# Side-chain substitutions in a minibinder against Comamonas MobC

The target was the plasmid mobilization relaxosome protein MobC from Comamonas.

Target sequence: MNKNKSEKRANRIEIHLSNQELEALKNAKGATGTLARYAREKLLSTKAIAQNQKSVSQYLELVNQIKKIGVNINQIAHQINAQQFTKVQVIIELKNELDRLREIADVAIHEAIKK

Starting binder sequence: SDDDDDEIKELLKKILKLLKDLIKDAKKDKKEFKKNAKQAKEEIKAEAKDEDDEEAKKRIKRLEEIKELVYELFDMIIELAEKLYDIVDKEYNS

Folding the sequences together gives this model.
Amino acid sequence: MNKNKSEKRANRIEIHLSNQELEALKNAKGATGTLARYAREKLLSTKAIAQNQKSVSQYLELVNQIKKIGVNINQIAHQINAQQFTKVQVIIELKNELDRLREIADVAIHEAIKK
Amino acid sequence: SDDDDDEIKELLKKILKLLKDLIKDAKKDKKEFKKNAKQAKEEIKAEAKDEDDEEAKKRIKRLEEIKELVYELFDMIIELAEKLYDIVDKEYNS
């Protein structure tokens, strides 16, 4: 049954290709589906690919920042083991760093839910 | 393109592994810290002249205060890493 809630593809664009360009596009498509569908998926996906690469970079940066804070926590832990008590202010600064990273992660969750 | 999607998936998978290892290491470090803090407290008690040694009492009180703050830091880093893992895991499986 046709799902009448989706729009028909009523709009058309025309792209002129050399014989070599057409053959390259056919080879990239492979054996299944239509050339028009393949081309449409590629044209529409470029923005999504750039967004996904940006997200990966942000996740890696968050991981790196968490690791750096973890090193600092371990340094404080070693000072306690040697009975060399650190200043409470250093601990408060690390808590503030973690709170900032949590806010960044919360924004990432919010953006993911909107999609 | 399919090559770009595969590359992104592999990077997400790598990030999941990094986060899993980070969580595991943080939990291990918290347990080791707890053990070492308990041992440090016992050493302070052993070095005390008697049960009324005020310097020993002051050191134990300071140790307990710092210990609780460090526990909080470990818990916060574990929670943040677990939150990030869930975000990345959803994207990887989407």

All structures and binding effects described here were predicted by computation, and none was measured experimentally.

## 1. Asp29→Tyr

Asp29, in the binder's first helix, formed a hydrogen bond with target Asn74. Replacing it with tyrosine was predicted to diminish binding. The new ring only grazed Asn74, suggesting that its bulk did not compensate for the lost bond of a short polar side chain. The starting design remained the parent.

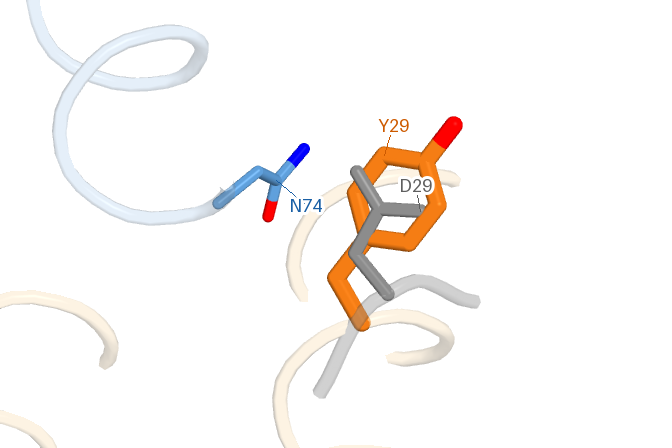
Binder Asp29→Tyr beside target Asn74, with the old side chain in gray, the new one in orange and the target residue in blue. Dashes in these pictures mark polar contacts in a single prediction; the discussion ignores those that don't recur across predictions.

## 2. Arg59→Glu

In the binder's second helix, Arg59 was hydrogen-bonded to Gln83 in a target loop. Reversing the charge with glutamate left predicted affinity about the same. Glu59 lacked the bond and merely brushed target Phe85, so the original interaction probably contributed little. The substitution was not kept.

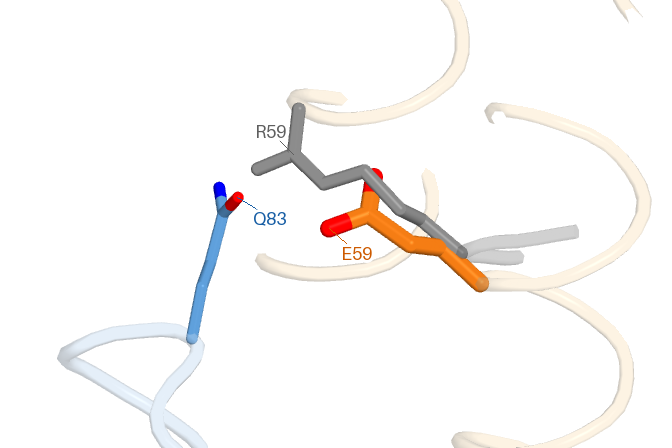
Binder Arg59→Glu with target Gln83.

## 3. Leu63→Lys

Binder Leu63, in the second helix, rested against target Phe85. The lysine variant was predicted to bind more tightly and became the parent. Lys63 made only glancing contact with target Gln83, and binder Arg62 also lost its packing against Phe85. Elsewhere, binder Leu18, Phe33 and Lys83 gained contacts with target Val63, Asn81 and Ala105, respectively. Lysine may have suited a partly exposed site better than leucine and let the helices settle differently, since its own contacts did not explain the gain.

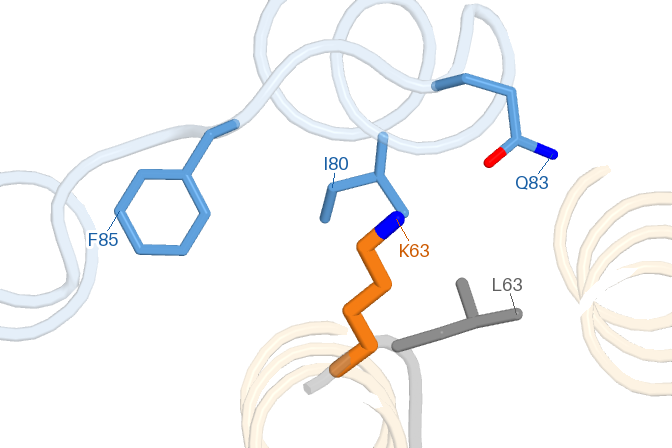
Binder Leu63→Lys with target Ile80, Gln83 and Phe85.

## 4. Ile8→Lys

Ile8, early in the binder's first helix, lay against target Asn52. With lysine in its place, predicted affinity was essentially unchanged. Lys8 formed hydrogen bonds with the side chain and backbone of Asn52, and binder Glu91 bonded to target Ser55, while binder Asp4 lost contact with target Ile49. This polar patch appeared to accept hydrogen bonding about as readily as hydrophobic packing. The parent was retained.

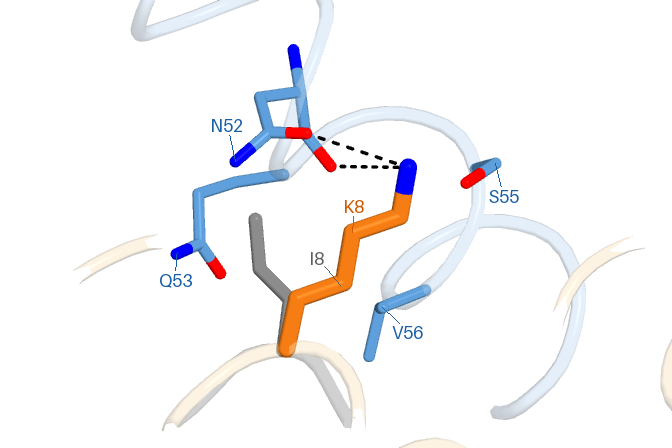
Binder Ile8→Lys with target Asn52, Gln53, Ser55 and Val56.

## 5. Asp5→Pro and Val88→Arg

Asp5, near the start of the binder's first helix, had no persistent target contact, whereas Val88, late in the second, packed against target Tyr59. Together, proline and arginine at these positions were predicted to diminish binding sharply, and the pair was discarded.

Pro5 made no lasting contact either, and Arg88 still lay against Tyr59. Binder Asp4, Ile8 and Leu12, however, lost their respective contacts with target Ile49, Asn52 and Tyr59. Proline may have distorted the first helix, or the long, charged arginine may have disturbed the packing around Tyr59; the two effects could not be separated.

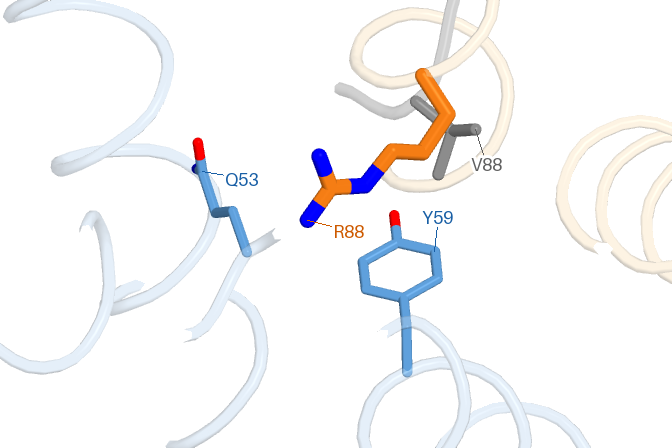
Binder Val88→Arg with target Gln53 and Tyr59.

## 6. Lys83→Met

Binder Lys83, in the second helix, formed a salt bridge with target Asp106 and touched Ala105 and Ile109. The methionine variant was predicted to bind about as tightly as the parent and was not adopted. Met83 packed along target Arg102, Ala105, Asp106 and Ile109, and binder Glu79 gained a salt bridge with Arg102. These interactions plausibly offset the lost charge pair.

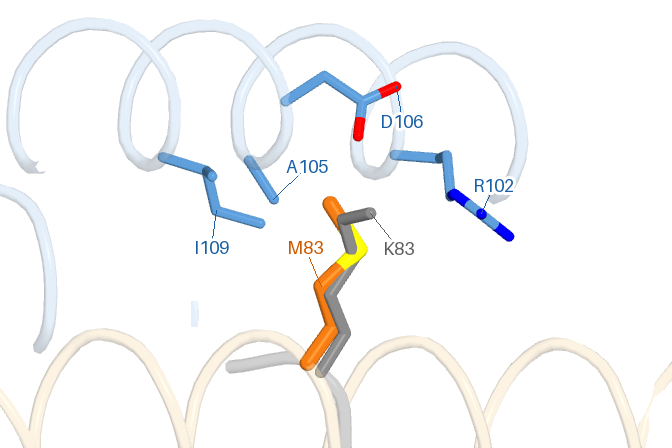
Binder Lys83→Met with target Arg102, Ala105, Asp106 and Ile109.

## 7. Leu80→Met

Leu80, in the binder's second helix, sat against target Ile66, Leu101 and Arg102. Predicted affinity was lower with methionine. Met80 kept those partners and also reached target Leu98, but binder Lys83 and Glu91 lost their packing against target Ala105 and Tyr59, respectively. Branched leucine probably fitted this site better than the longer, more flexible methionine, and it stayed in the parent.

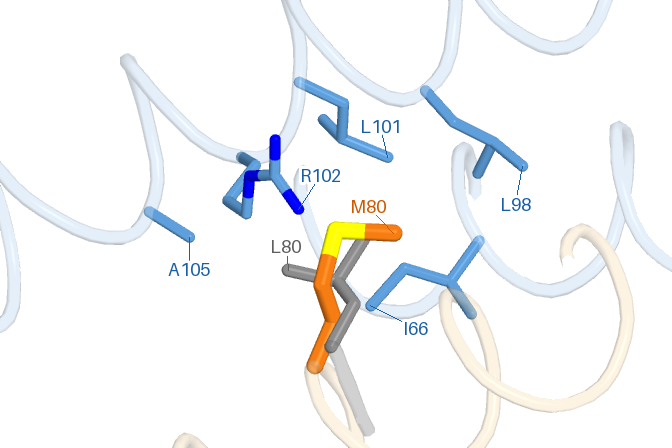
Binder Leu80→Met with target Ile66, Leu98, Leu101, Arg102 and Ala105.

## 8. Leu73→Met and Glu91→Gly

In the binder's second helix, Leu73 nestled among target Ile73, Ile91, Leu94 and Lys95, while Glu91 packed against and hydrogen-bonded to target Tyr59. The variant carrying methionine and glycine was predicted to bind far more weakly and was dropped.

The modelled complex was too uncertain for new contacts to be assigned. Methionine could have unsettled the hydrophobic packing, and glycine both removed the side chain that bonded to Tyr59 and tends to destabilize helices. Neither substitution could be singled out.

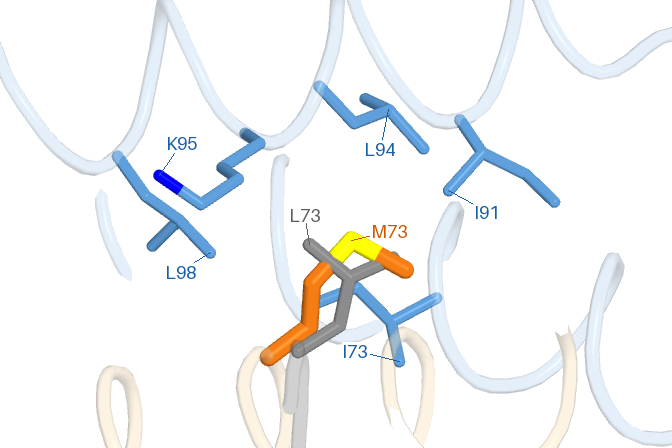
Binder Leu73→Met with target Ile73, Ile91, Leu94, Lys95 and Leu98.

## 9. Ile87→Trp

Binder Ile87, toward the end of the second helix, touched target Tyr59 and Ile109. Tryptophan here was predicted to diminish binding, so the parent stood. Trp87 kept both partners, added a hydrogen bond to Tyr59 and extended to target Ala112 and Ile113, while binder Lys83 lost contact with target Ala105. Despite its wider reach, the large ring may have kept the neighboring helical turn from seating closely.

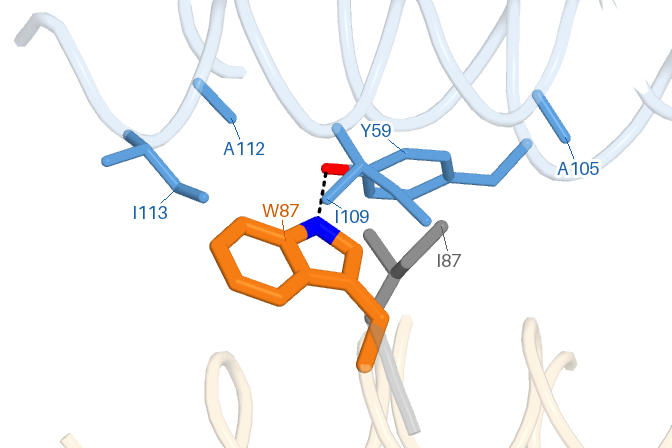
Binder Ile87→Trp with target Tyr59, Ala105, Ile109, Ala112 and Ile113.

## 10. Met76→Leu

Met76, midway along the binder's second helix, lay across target Lys95 and Leu98. Exchanging it for leucine gave a much lower predicted affinity. Leu76 touched only Leu98, and binder Ile77 and Lys83 lost their contacts with target Ile69 and Ala105, respectively. Methionine's unbranched reach seemed to matter here, beyond hydrophobicity alone, and it was retained.

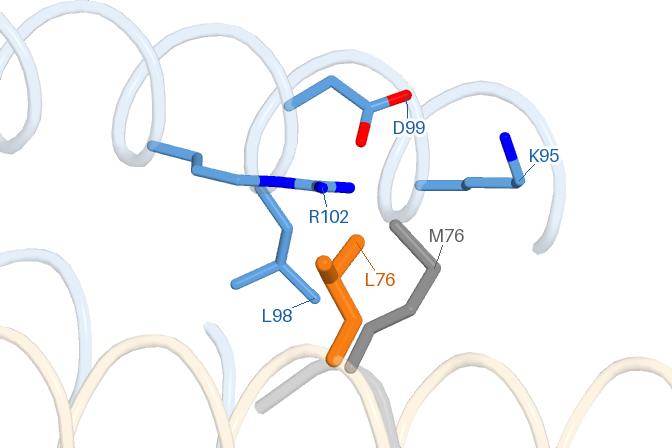
Binder Met76→Leu with target Lys95, Leu98, Asp99 and Arg102.

## 11. Asp29→Asn

In the parent, first-helix Asp29 both hydrogen-bonded to and packed against target Asn74. Substituting asparagine was predicted to boost binding, and this variant, which also carried Lys63, became the parent.

Asn29 preserved the hydrogen bond, although the packing against Asn74 lapsed, as did contacts of binder Asp4 with target Ile49 and binder Phe33 with target Asn81. A neutral amide can both donate and accept hydrogen bonds and costs less to remove from water than a carboxylate, which may explain the gain. Tyrosine had also removed the charge, but had forfeited the bond.

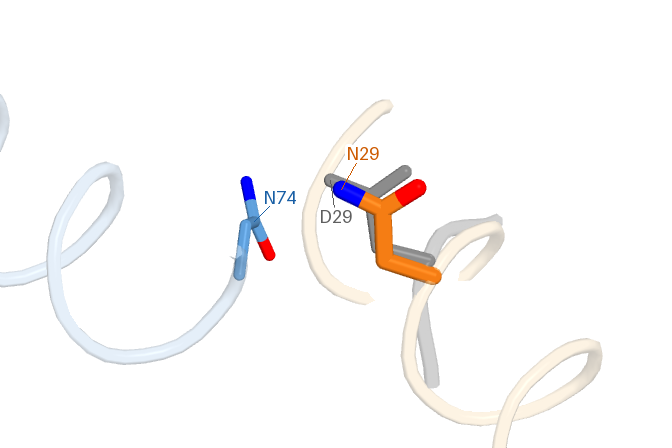
Binder Asp29→Asn with target Asn74.

## 12. Phe74→Ile

Binder Phe74, in the second helix, packed against target Ile73. The isoleucine variant was predicted to bind much more weakly and was set aside.

Ile74 still touched target Ile73, and some contacts formed nearby, including a hydrogen bond from binder Lys63 to the backbone of target Ile80. However, binder Glu72 lost its salt bridge with target Lys95, and binder Leu18 and Leu84 parted from target Val63 and Tyr59, respectively. Such scattered changes suggested that the aromatic ring helped position the binder's helices.

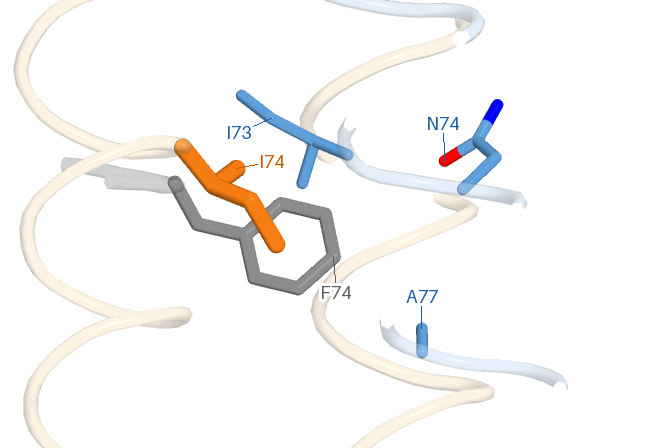
Binder Phe74→Ile with target Ile73, Asn74 and Ala77.

## 13. Phe33→His

Phe33, in the binder's first helix, covered target Ala77 and Ile80. Histidine lowered predicted affinity and was not carried forward. His33 touched Ala77 but no longer Ile80, and binder Glu72 lost its packing against target Lys95. The smaller, more polar ring was probably a poorer match for this nonpolar patch.

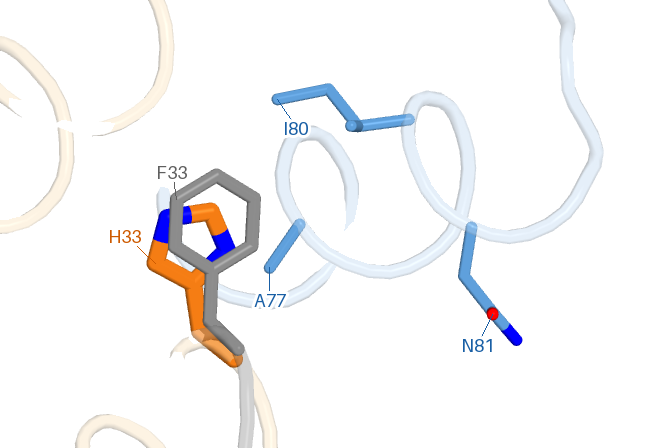
Binder Phe33→His with target Ala77, Ile80 and Asn81.

## 14. Ile8→Ser and Leu80→Met

Binder Ile8, in the first helix, contacted target Asn52 and Gln53, and binder Leu80, in the second, contacted target Ile66, Leu101 and Arg102. Introducing serine and methionine together was predicted to diminish binding, leaving the parent in place.

Ser8 scarcely reached Asn52, whereas Met80 kept leucine's partners. Binder Lys83 lost its salt bridge with target Asp106, and binder Glu91 again lost its packing against target Tyr59. Leu80→Met alone had been unfavorable in an earlier parent and may have contributed here, but the effect of serine was not isolated.

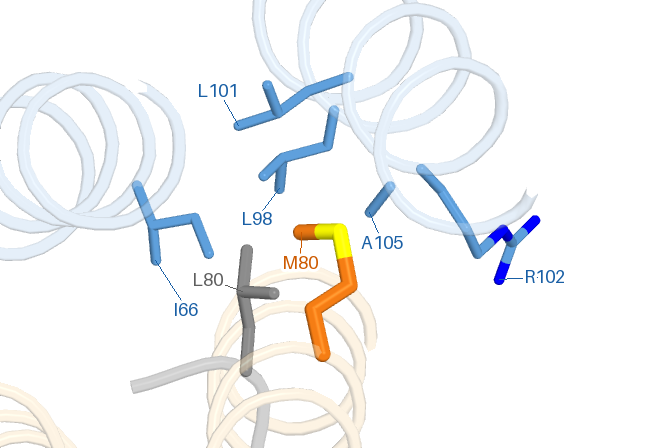
Binder Leu80→Met with target Ile66, Leu98, Leu101, Arg102 and Ala105.

## 15. Leu73→Ile

Leu73 of the binder's second helix was surrounded by target Ile73, Ile91, Leu94 and Lys95. Its isomer isoleucine was predicted to have little effect on binding. The new side chain traded target Leu94 for Leu98 and kept the other partners. Binder Val70 replaced binder Ile77 in touching target Ile73, while packing around target Tyr59 thinned. The site apparently accommodated either branched side chain, and the parent kept leucine.

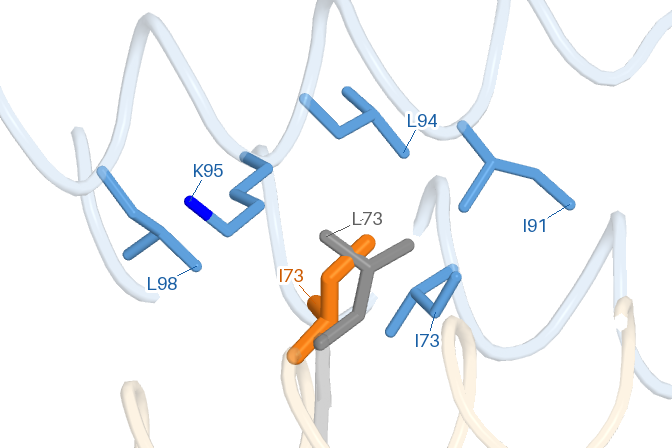
Binder Leu73→Ile with target Ile73, Ile91, Leu94, Lys95 and Leu98.

## 16. Leu11→Lys

Binder Leu11, in the first helix, leaned on target Val56. Predicted affinity with lysine was comparable to that of the parent. Lys11 maintained the contact, presumably through the hydrocarbon part of its side chain, with its charged tip free to face water. The substitution was not adopted.

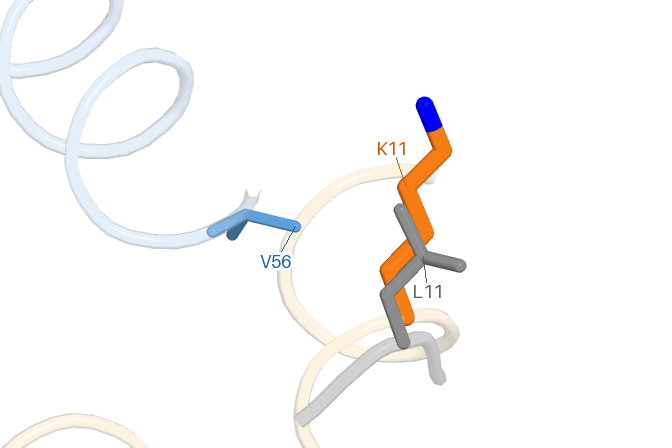
Binder Leu11→Lys with target Val56.

## 17. Leu18→Gln and Ile87→Ala

Leu18, in the binder's first helix, touched target Val63, and Ile87, in the second, touched target Tyr59 and Ile109. The variant with glutamine and alanine was predicted to bind more tightly, and both substitutions were kept.

Gln18 retained Val63 and added packing and a hydrogen bond with target Lys67. Ala87 touched only Ile109, and binder Glu91 lost its packing against Tyr59. Glutamine may have suited a boundary between nonpolar and charged surface, while small, helix-favoring alanine may have allowed closer seating, consistent with the earlier tryptophan result. Neither was tried alone, so the gain could be assigned only to the pair.

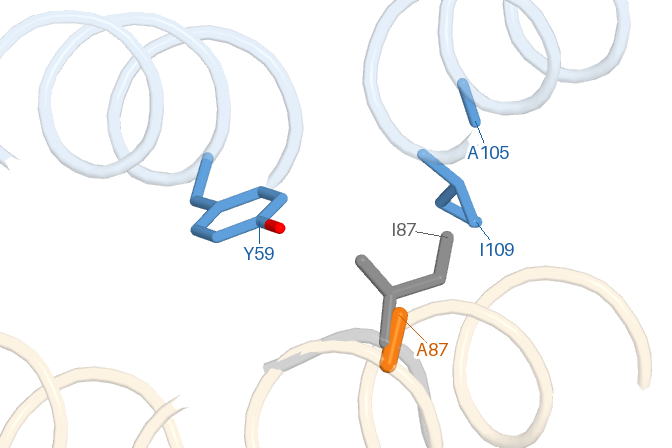
Binder Ile87→Ala with target Tyr59, Ala105 and Ile109.

## Final design and the preferences of MobC

The best design combined Leu18→Gln, Asp29→Asn, Leu63→Lys and Ile87→Ala. Its predicted affinity was much higher than that of the starting design, and its interface was modelled with confidence.

Final binder sequence: SDDDDDEIKELLKKILKQLKDLIKDAKKNKKEFKKNAKQAKEEIKAEAKDEDDEEAKKRIKRKEEIKELVYELFDMIIELAEKLYDAVDKEYNS

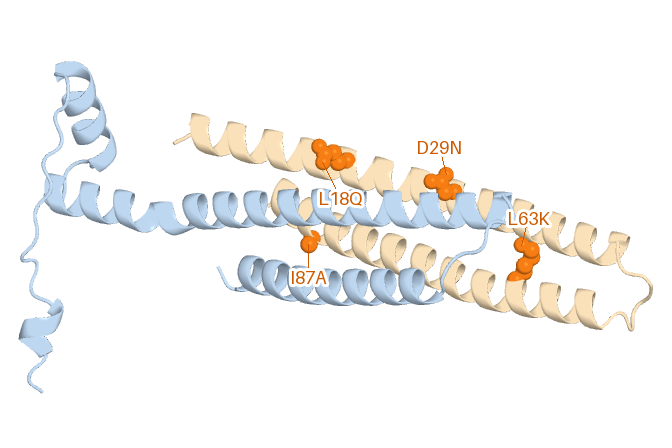
The final complex, with the target in pale blue, the binder in pale orange and side chains differing from the start shown as orange spheres.

The predictions favored closely fitted hydrophobic side chains along the target's helices. Binder position 76 preferred methionine across target Lys95 and Leu98, position 80 preferred leucine against target Ile66 and Leu101, and position 73 accepted leucine or isoleucine near target Ile91. Phenylalanine was favored at binder position 74, against target Ile73, and at position 33, over target Ala77 and Ile80. Binder Leu12, Ile15, Leu19, Leu22, Ile77 and Leu84 completed this surface in the model but were never varied.

Around that core, the predictions favored a short, neutral hydrogen-bonding partner for target Asn74 at binder position 29, lysine at 63, and glutamine at 18 together with alanine at 87. Binder positions 8, 11, 59 and 83 each tolerated a change in charge. The substitutions to avoid, by these predictions, were bulky rings at binder positions 29 and 87, smaller replacements for either phenylalanine, and leucine–methionine exchanges at 76 and 80. The pairs that introduced proline or glycine into the binder were also strongly disfavored, although neither residue was tested alone.